# Editing a nanobody against human connector enhancer of kinase suppressor of ras 1

Target, from human connector enhancer of kinase suppressor of ras 1: GSSGSSGMEPVETWTPGKVATWLRGLDDSLQDYPFEDWQLPGKNLLQLCPQSLEALAVRSLGHQELILGGVEQLQALSSRLQTENSGPSSG

Starting nanobody, numbered sequentially along the chain: QVQLVESGGGLVQAGDSLRLSCAASGRTSSIISIGWFRQAPGKERERVASILIVFDLIDYADSVKGRFTISRDNAKRTLYLQMNTLKPEDTAVYYCAALGPPGLWYWGQGTQVTVSS

The two are predicted to dock like this:
Amino acid sequence: GSSGSSGMEPVETWTPGKVATWLRGLDDSLQDYPFEDWQLPGKNLLQLCPQSLEALAVRSLGHQELILGGVEQLQALSSRLQTENSGPSSG
Amino acid sequence: QVQLVESGGGLVQAGDSLRLSCAASGRTSSIISIGWFRQAPGKERERVASILIVFDLIDYADSVKGRFTISRDNAKRTLYLQMNTLKPEDTAVYYCAALGPPGLWYWGQGTQVTVSS
């Protein structure tokens, strides 16, 4: 049978394409950023901060909050999965 | 505004090496990503190698991994592509390209690389 959380792969393994798709889904106000052109893999998505967003030309504070809030949620989910899945959990 | 000028193309034989150069000028401090693209006759332009500046993150197309090396000389504001073990399928016009804010691509005029068998 299906499990509600069994289908999510670790964010640090995400390809740049999956990262770009995820960023596109955060909010319509972000539609003009060239996420696909960043070629940003999941490892570096998790490393985003205000300084790196400035370097990627994301200078709107609201846009930074949307992106960093999403990353924070991914980091929290990733940490919870490792803690909650310390026993056997397979898909 | 960023200007990019490629050089170093030419006609070579399969198995040879060639080094392309790209001189960058203008507002280069704002570049987000810089790299090499190529377009063979009848084919779409494809990325060959790129550097995402903020993370110094280098990525290569699978077809060139292990044969091509991208590098920079910051003092000369120059990007290089060292192309070893060239194959006829590497024949293309090679373009230097930079991604700048607000998401604009700046392109060089291109340099022809022809690899004969």
């Amino acid at each position: 049978g299906s499990s509600g959380s069994s289908g999510m792969e670790p964010v640090e393994t995400w390809t740049p394409g999956k990262v770009a798709t995820w960023l596109r889904g955060l909010d319509d106000s972000l539609q003009d950023y060239p996420f696909e052109d960043w070629q940003l893999p999941g490892k570096n998505l998790l490393q985003l901060c205000p300084q790196s967003l400035e370097a990627l030309a994301v200078r709107s504070l609201g846009h930074q909050e949307l992106i960093l809030g999403g990353v924070e949620q991914l980091q929290a989910l990733s940490s919870r999965l490792q803690t909650e899945n310390s026993g056997p959990s397979s898909g | 505004q960023v200007q990019l000028v490629e050089s170093g193309g030419g006609l070579v034989q399969a198995g040879d090496s060639l080094r392309l150069s790209c001189a960058a000028s203008g507002r280069t401090s704002s570049i987000i990503s810089i790299g090499w693209f190529r377009q063979a006759p009848g084919k779409e332009r494809e990325r060959v190698a790129s550097i995402l500046i903020v993370f110094d993150l280098i990525d290569y197309a699978d077809s060139v991994k292990g044969r091509f090396t991208i590098s920079r000389d910051n003092a000369k504001r120059t990007l290089y592509l060292q192309m070893n073990t060239l194959k006829p399928e590497d024949t293309a016009v090679y373009y230097c390209a930079a991604l700048g804010p607000p998401g604009l691509w700046y392109w060089g005029q291109g340099t022809q690389v022809t690899v004969s068998s």

All structures and outcomes described here were computed rather than measured, so every statement about binding is a prediction.

Step 1. The edits L99M/P102I changed two residues in the nanobody's CDR3. Leu99 had rested against the target's Pro34 and Asp37, while Pro102 had only grazed its Asp32 and Pro34. Predicted affinity fell, and the starting design remained the baseline. Met99 kept the contact with Asp37 but lost Pro34, and Ile102 found no steady partner. A looser fit against this target loop may have been the cause, though neither edit could be blamed individually.

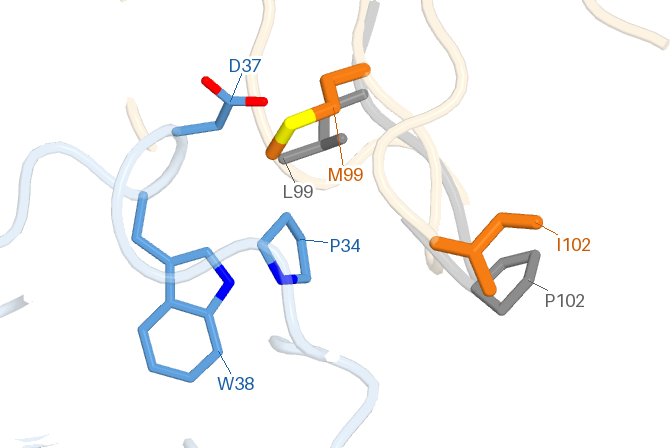
L99M/P102I near the target's Pro34, Asp37 and Trp38, with old side chains in gray, new ones in orange and target residues in blue. Only one of the repeated predictions is pictured each time, with dashes for its possible hydrogen bonds; the discussion ignores those that don't recur across predictions.

Step 2. V54T replaced a CDR2 valine that lay against Ser52, Ala55 and Leu56, on a helical part of the target. The calculation disfavored the edit, and it was dropped. Thr54 touched only Leu56. Threonine has nearly the shape of valine but carries a hydroxyl in place of a methyl group, so this largely nonpolar patch probably offered too little in return for stripping water from the hydroxyl.

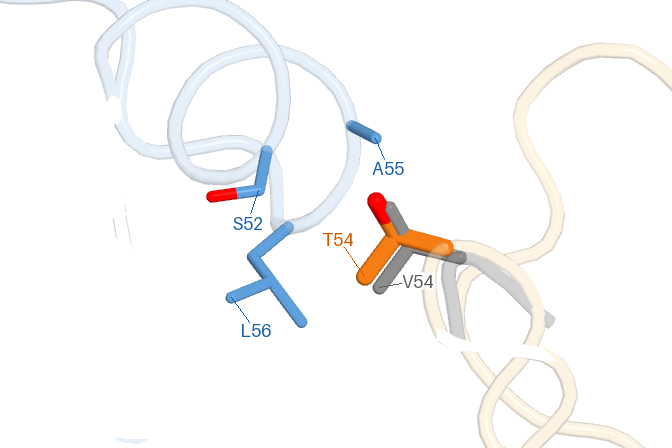
V54T beside the target's Ser52, Ala55 and Leu56.

Step 3. In CDR2, L57Q put a polar amide in place of a leucine that leaned on the target's Pro41. Predicted affinity rose, and the variant became the baseline. Gln57 still met Pro41, while the binder's Leu52 gained contact with target Leu40 and its Phe55 with target Ser52. Glutamine may have suited a partly exposed position, allowing the neighboring hydrophobic side chains to settle more closely.

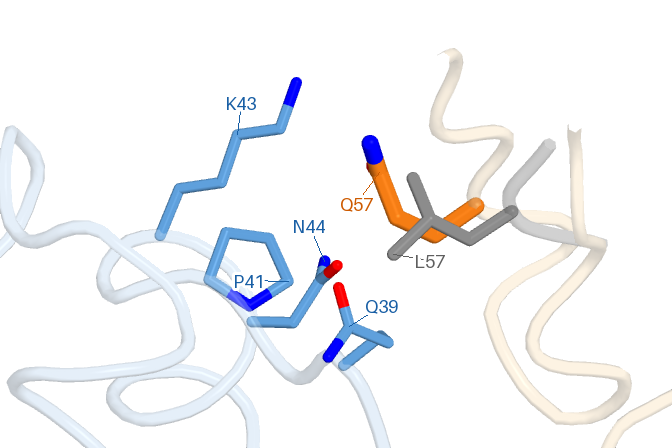
L57Q with the target's Gln39, Pro41, Lys43 and Asn44.

Step 4. W105K exchanged a CDR3 tryptophan that both lay against the target's Asp37 and hydrogen-bonded to it. Predicted affinity was essentially unchanged, so the baseline kept Trp105. Lys105 formed a salt bridge with Asp37, and nearby the binder's Leu99 and Pro102 made contact with target Pro34 and Tyr33, respectively. These gains apparently did no more than make up for the lost ring and its hydrogen bond.

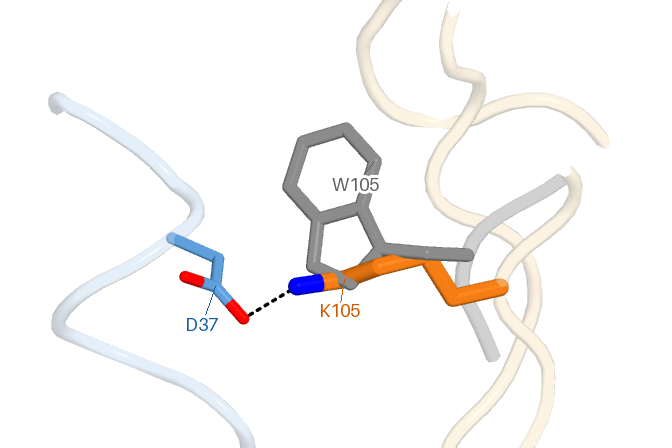
W105K next to the target's Asp37.

Step 5. The edit D59N removed the charge from a CDR2 aspartate that made only marginal contact with the target's Gln39. It was favored by the calculation and joined L57Q in the baseline. Asn59 formed a hydrogen bond to the backbone of Gln39. An amide can donate a hydrogen bond, which a charged carboxylate cannot, and this probably explained the gain. Removing a negative charge near an acidic stretch of the target may also have helped.

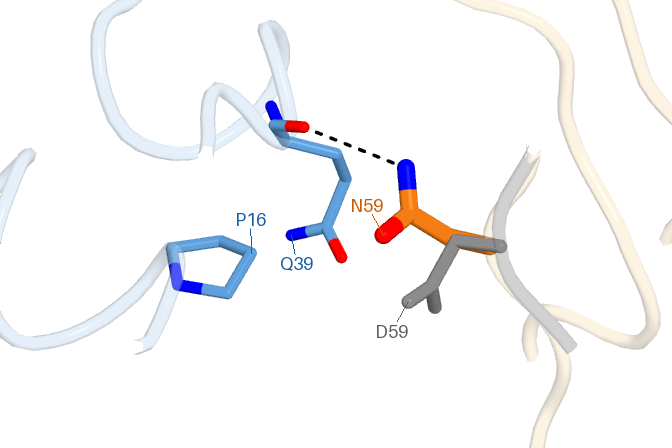
D59N with the target's Pro16 and Gln39.

Step 6. F55N placed a small polar residue in CDR2 where a phenylalanine ring had nestled among the target's Leu40, Asn44, Gln47, Leu48 and Ser52. Predicted affinity fell sharply, and Phe55 was kept. The variant could not be placed on the target with confidence, so it had no reliable contacts to inspect. The ring had probably served as a hydrophobic anchor against the target leucines, a role for which asparagine was too small and too polar.

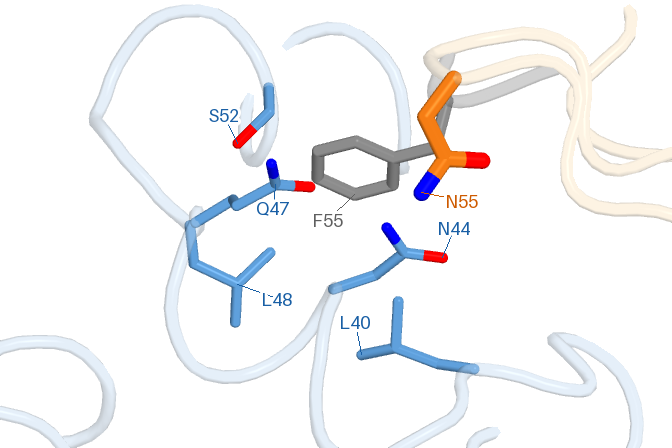
F55N laid onto the baseline pose, with the target's Leu40, Asn44, Gln47, Leu48 and Ser52.

Step 7. F55Q tried a longer amide in place of the same ring, in the hollow formed by the target's Leu40, Leu48 and their polar neighbors. The calculation strongly disfavored it, leaving the baseline as it was. Again no dependable binding pose emerged. An extra methylene evidently could not replace a broad aromatic face, even with the target's Asn44 and Gln47 nearby as possible hydrogen-bond partners.

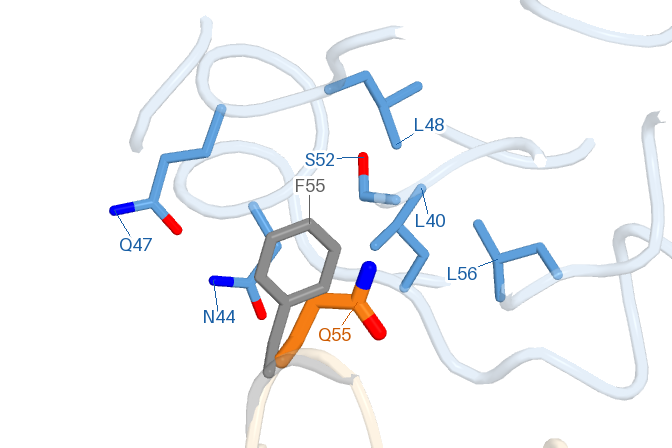
F55Q laid onto the baseline pose, with the target's Leu40, Asn44, Gln47, Leu48, Ser52 and Leu56.

Step 8. L99T/W105K altered two CDR3 residues that both touched the target's Asp37, Trp105 also through a hydrogen bond. Predicted affinity rose, and both edits entered the baseline. Thr99 lay against Pro34 and Asp37 and hydrogen-bonded to the latter, while Lys105 rested against Asp37 and formed a salt bridge with it. Elsewhere in the binder, CDR1 Ser33 gained a hydrogen bond to the Asp37 backbone, and framework Arg47 gained a salt bridge with Asp37 and a hydrogen bond to the backbone of target Glu36.

This polar network around the carboxylate was the likely source of the gain. W105K alone had made little difference on an earlier baseline, which pointed to threonine or to the combination, but L99T was never tested alone.

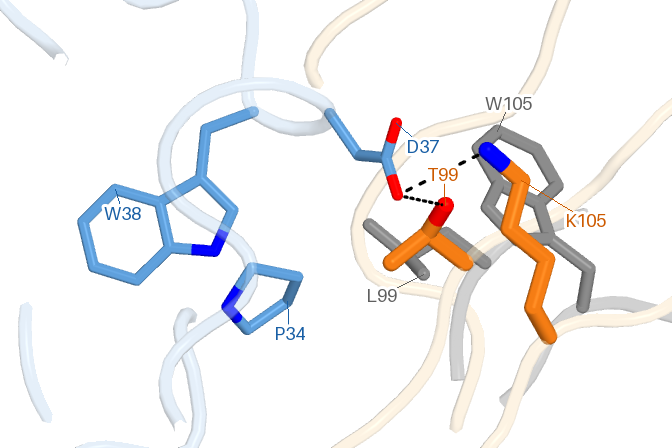
L99T/W105K around the target's Pro34, Asp37 and Trp38.

Step 9. F55W enlarged the CDR2 ring that sat among the target's Leu40, Asn44, Gln47, Leu48 and Ser52. There was a large fall in predicted affinity, and the edit was discarded. Trp55 retained these partners except Gln47. The binder's Leu52 shifted from target Leu40 toward Leu56, its Gln57 lost target Asn44, and its Asn59 leaned on target Gln39. The larger ring seemed to have displaced its neighbors, suggesting that size mattered here as well as aromatic character.

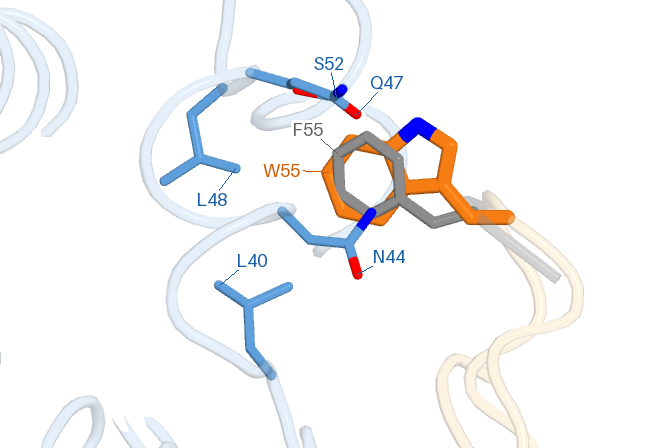
F55W among the target's Leu40, Asn44, Gln47, Leu48 and Ser52.

Step 10. With S50Y, a large aromatic residue replaced a CDR2 serine that scarcely reached the target's Gln39. The edit was disfavored by the calculation, and Ser50 stayed. Tyr50 lay against both Asp37 and Gln39 of the target, so the contacts alone did not explain the decline. The ring may have crowded a region already served by polar interactions.

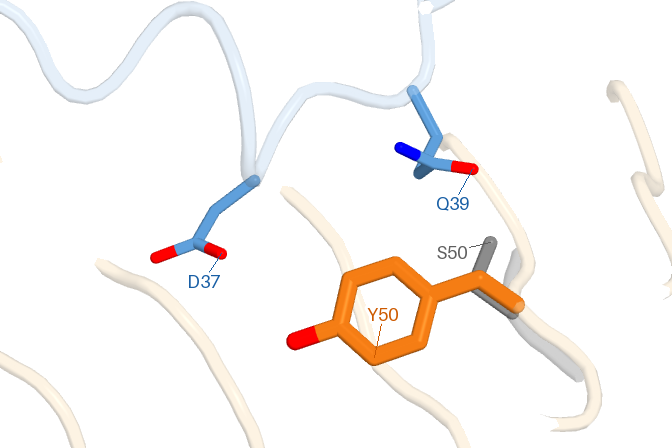
S50Y beside the target's Asp37 and Gln39.

Step 11. L52W/Q57L enlarged one CDR2 residue and returned another to its starting identity. Leu52 had fitted against the target's Trp38 and Leu40, and Gln57 against its Pro41 and Asn44. Predicted affinity dropped steeply, and neither edit was retained. No trustworthy pose was obtained. Leu57 had been compatible with a bound pose in the starting design, making the bulk of Trp52 the likelier cause, although the two effects were not separated.

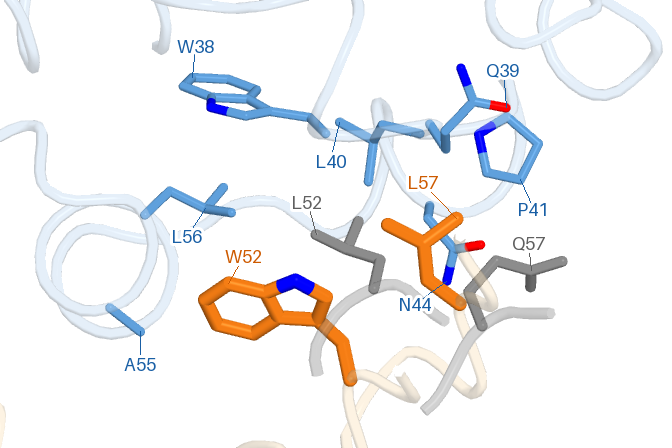
L52W/Q57L with the target's Trp38, Gln39, Leu40, Pro41, Asn44, Ala55 and Leu56.

Step 12. L52T put a smaller, polar side chain in place of the CDR2 leucine that met the target's Trp38 and Leu40. The calculation disfavored the change, so the baseline kept leucine. Thr52 still touched both residues and added a hydrogen bond to the Trp38 backbone. That bond apparently did not compensate for the smaller nonpolar surface presented to these hydrophobic partners.

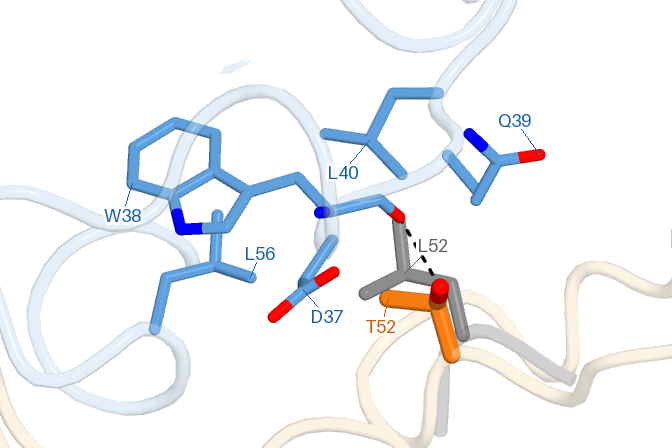
L52T with the target's Asp37, Trp38, Gln39, Leu40 and Leu56.

Step 13. N59A/K105P changed the CDR2 asparagine that hydrogen-bonded to the backbone of target Gln39, together with the CDR3 lysine that paired with target Asp37. Predicted affinity fell a long way, and the baseline stood. The binding mode became uncertain. Neither new side chain could supply the polar interaction it replaced, and proline might also have distorted CDR3, but the share of each edit remained unknown.

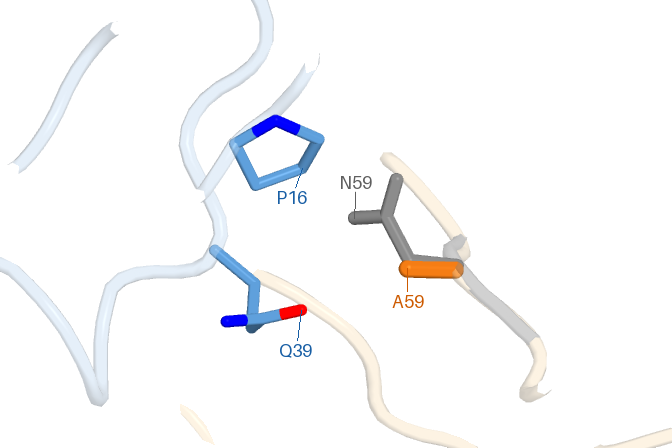
N59A laid onto the baseline pose, with the target's Pro16 and Gln39.

Step 14. N59S shortened the CDR2 residue that bonded to the backbone of the target's Gln39. The calculation showed no clear preference, and Asn59 remained in the baseline. Ser59 touched Gln39 and made its own hydrogen bond to it. The binder's Gln57 lost contact with target Asn44, and its Lys105 no longer lay as closely against target Asp37. A small, neutral hydrogen-bonding side chain thus appeared sufficient at this position.

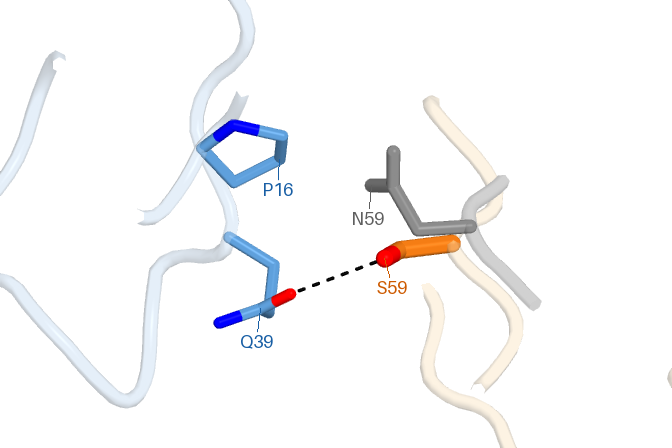
N59S near the target's Pro16 and Gln39.

Step 15. The edit P102Y replaced a CDR3 proline that now rested on the target loop residues Asp32 and Tyr33. It was heavily disfavored by the calculation and was not carried forward. Tyr102 lost both partners and merely brushed the target's Arg59. Proline's compact ring and restricted backbone had probably held this part of CDR3 in a shape that matched the target loop.

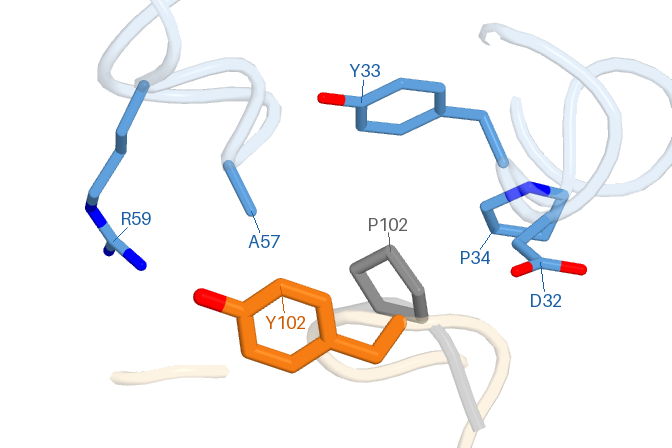
P102Y with the target's Asp32, Tyr33, Pro34, Ala57 and Arg59.

Step 16. L52F introduced an aromatic ring where the CDR2 leucine lay against the target's Trp38 and Leu40. Predicted affinity fell markedly, and Leu52 was retained. The calculation gave no convincing arrangement of the complex. Taken with the threonine and tryptophan variants, this suggested a space that needed nonpolar filling but had too little room for a rigid ring.

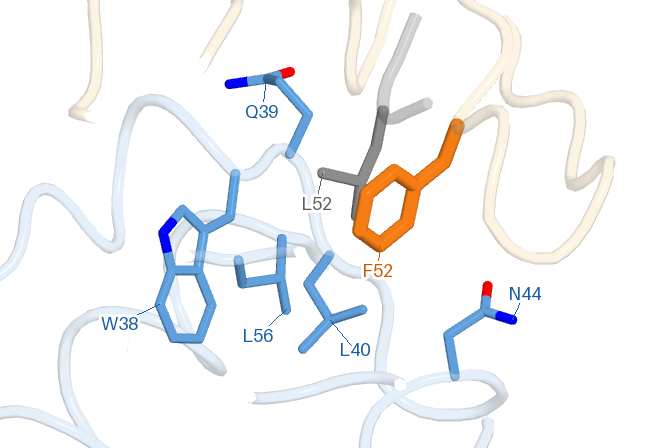
L52F with the target's Trp38, Gln39, Leu40, Asn44 and Leu56.

Step 17. N59V/G100T placed branched side chains in CDR2 and CDR3. Asn59 had hydrogen-bonded to the backbone of target Gln39, and Gly100 had lightly touched target Pro34. The pair was strongly disfavored by the calculation and set aside. Val59 met the target's Pro16 instead, and Thr100 had no lasting contact. The binder's Leu52 gained target Leu56, but its Pro102 came away from target Asp32 and Tyr33. The missing hydrogen bond, a CDR3 reshaped by the loss of glycine, or both could have been responsible.

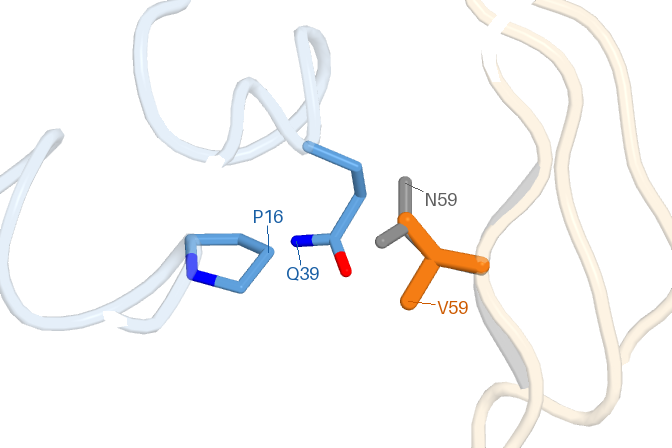
N59V beside the target's Pro16 and Gln39.

Step 18. I32M/P102F changed the CDR1 isoleucine that touched the target's Leu56 and the CDR3 proline that met its Asp32 and Tyr33. A steep fall in predicted affinity followed, and the baseline was unchanged. Met32 reached target Trp38 as well as Leu56, but Phe102 only skimmed target Pro34 and Ala57. The binder's Arg47 lost its bond to the target Glu36 backbone, Pro101 left target Ala57, and Lys105 sat less closely against target Asp37. The resemblance to P102Y pointed toward the proline edit, though I32M was not tested alone.

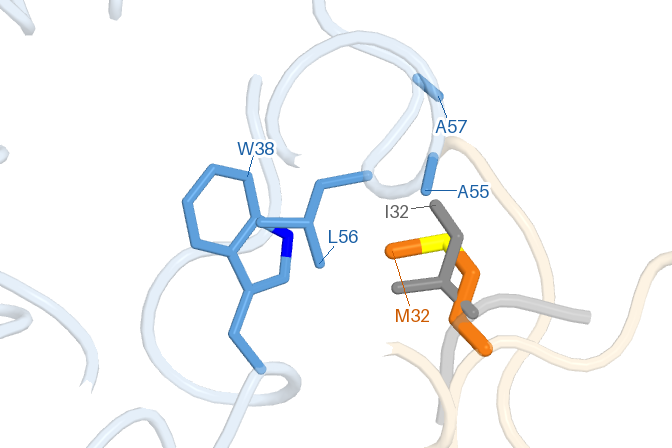
I32M with the target's Trp38, Ala55, Leu56 and Ala57.

Step 19. S50D/F55I made two changes in CDR2, where Ser50 lay at the edge of contact with the target's Gln39 and Phe55 sat among its Leu40, Asn44, Gln47, Leu48 and Ser52. The calculation disfavored the pair by a wide margin, and both edits were dropped. No reliable pose was found. Isoleucine may have filled the hollow poorly despite being hydrophobic, and Asp50 may have been repelled by the target's Asp37, but the effects could not be told apart.

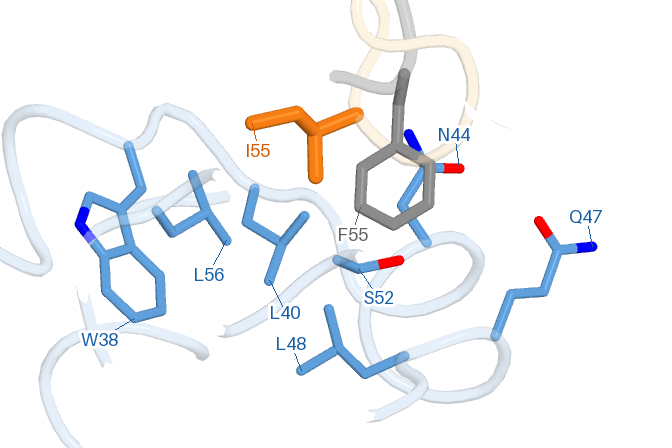
F55I with the target's Trp38, Leu40, Asn44, Gln47, Leu48, Ser52 and Leu56.

The best design overall was the baseline established in step 8, carrying L57Q/D59N/L99T/W105K. Its predicted affinity was far higher than that of the starting nanobody, and its interface was modelled with confidence.

Final nanobody: QVQLVESGGGLVQAGDSLRLSCAASGRTSSIISIGWFRQAPGKERERVASILIVFDQINYADSVKGRFTISRDNAKRTLYLQMNTLKPEDTAVYYCAATGPPGLKYWGQGTQVTVSS

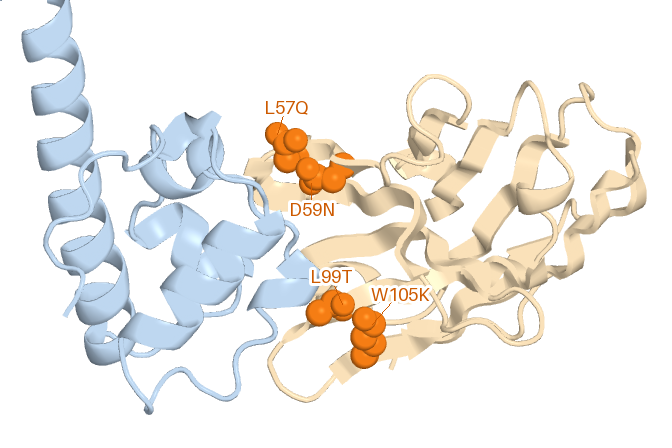
The whole final complex, with the target in pale blue, the binder in pale orange and the side chains that differ from the start as orange spheres.

Against this target, the predictions favored a closely fitted hydrophobic core. The binder's Phe55 occupied the hollow around target Leu40 and Leu48, its Leu52 met target Trp38 and Leu40, and its Val54 and Ile32 covered target Leu56. Beside this core, they favored neutral polar residues: glutamine at binder position 57 against target Pro41 and Asn44, and asparagine or serine at 59 to hydrogen-bond with target Gln39. The target's Asp37 was best served by hydrogen-bond donors and positive charges, supplied by the binder's Ser33, Arg47, Thr99 and Lys105, with tryptophan comparable to lysine when that edit was tried alone. In CDR3, Pro101 rested on target Ala57, and Pro102 was the preferred partner for target Asp32 and Tyr33.

The predictions argued against polar residues at binder positions 52, 54 and 55, larger rings at 50, 52 and 55, aspartate at 59, and replacing Pro102. An added contact or hydrogen bond was not enough when the new side chain fitted its surroundings less well.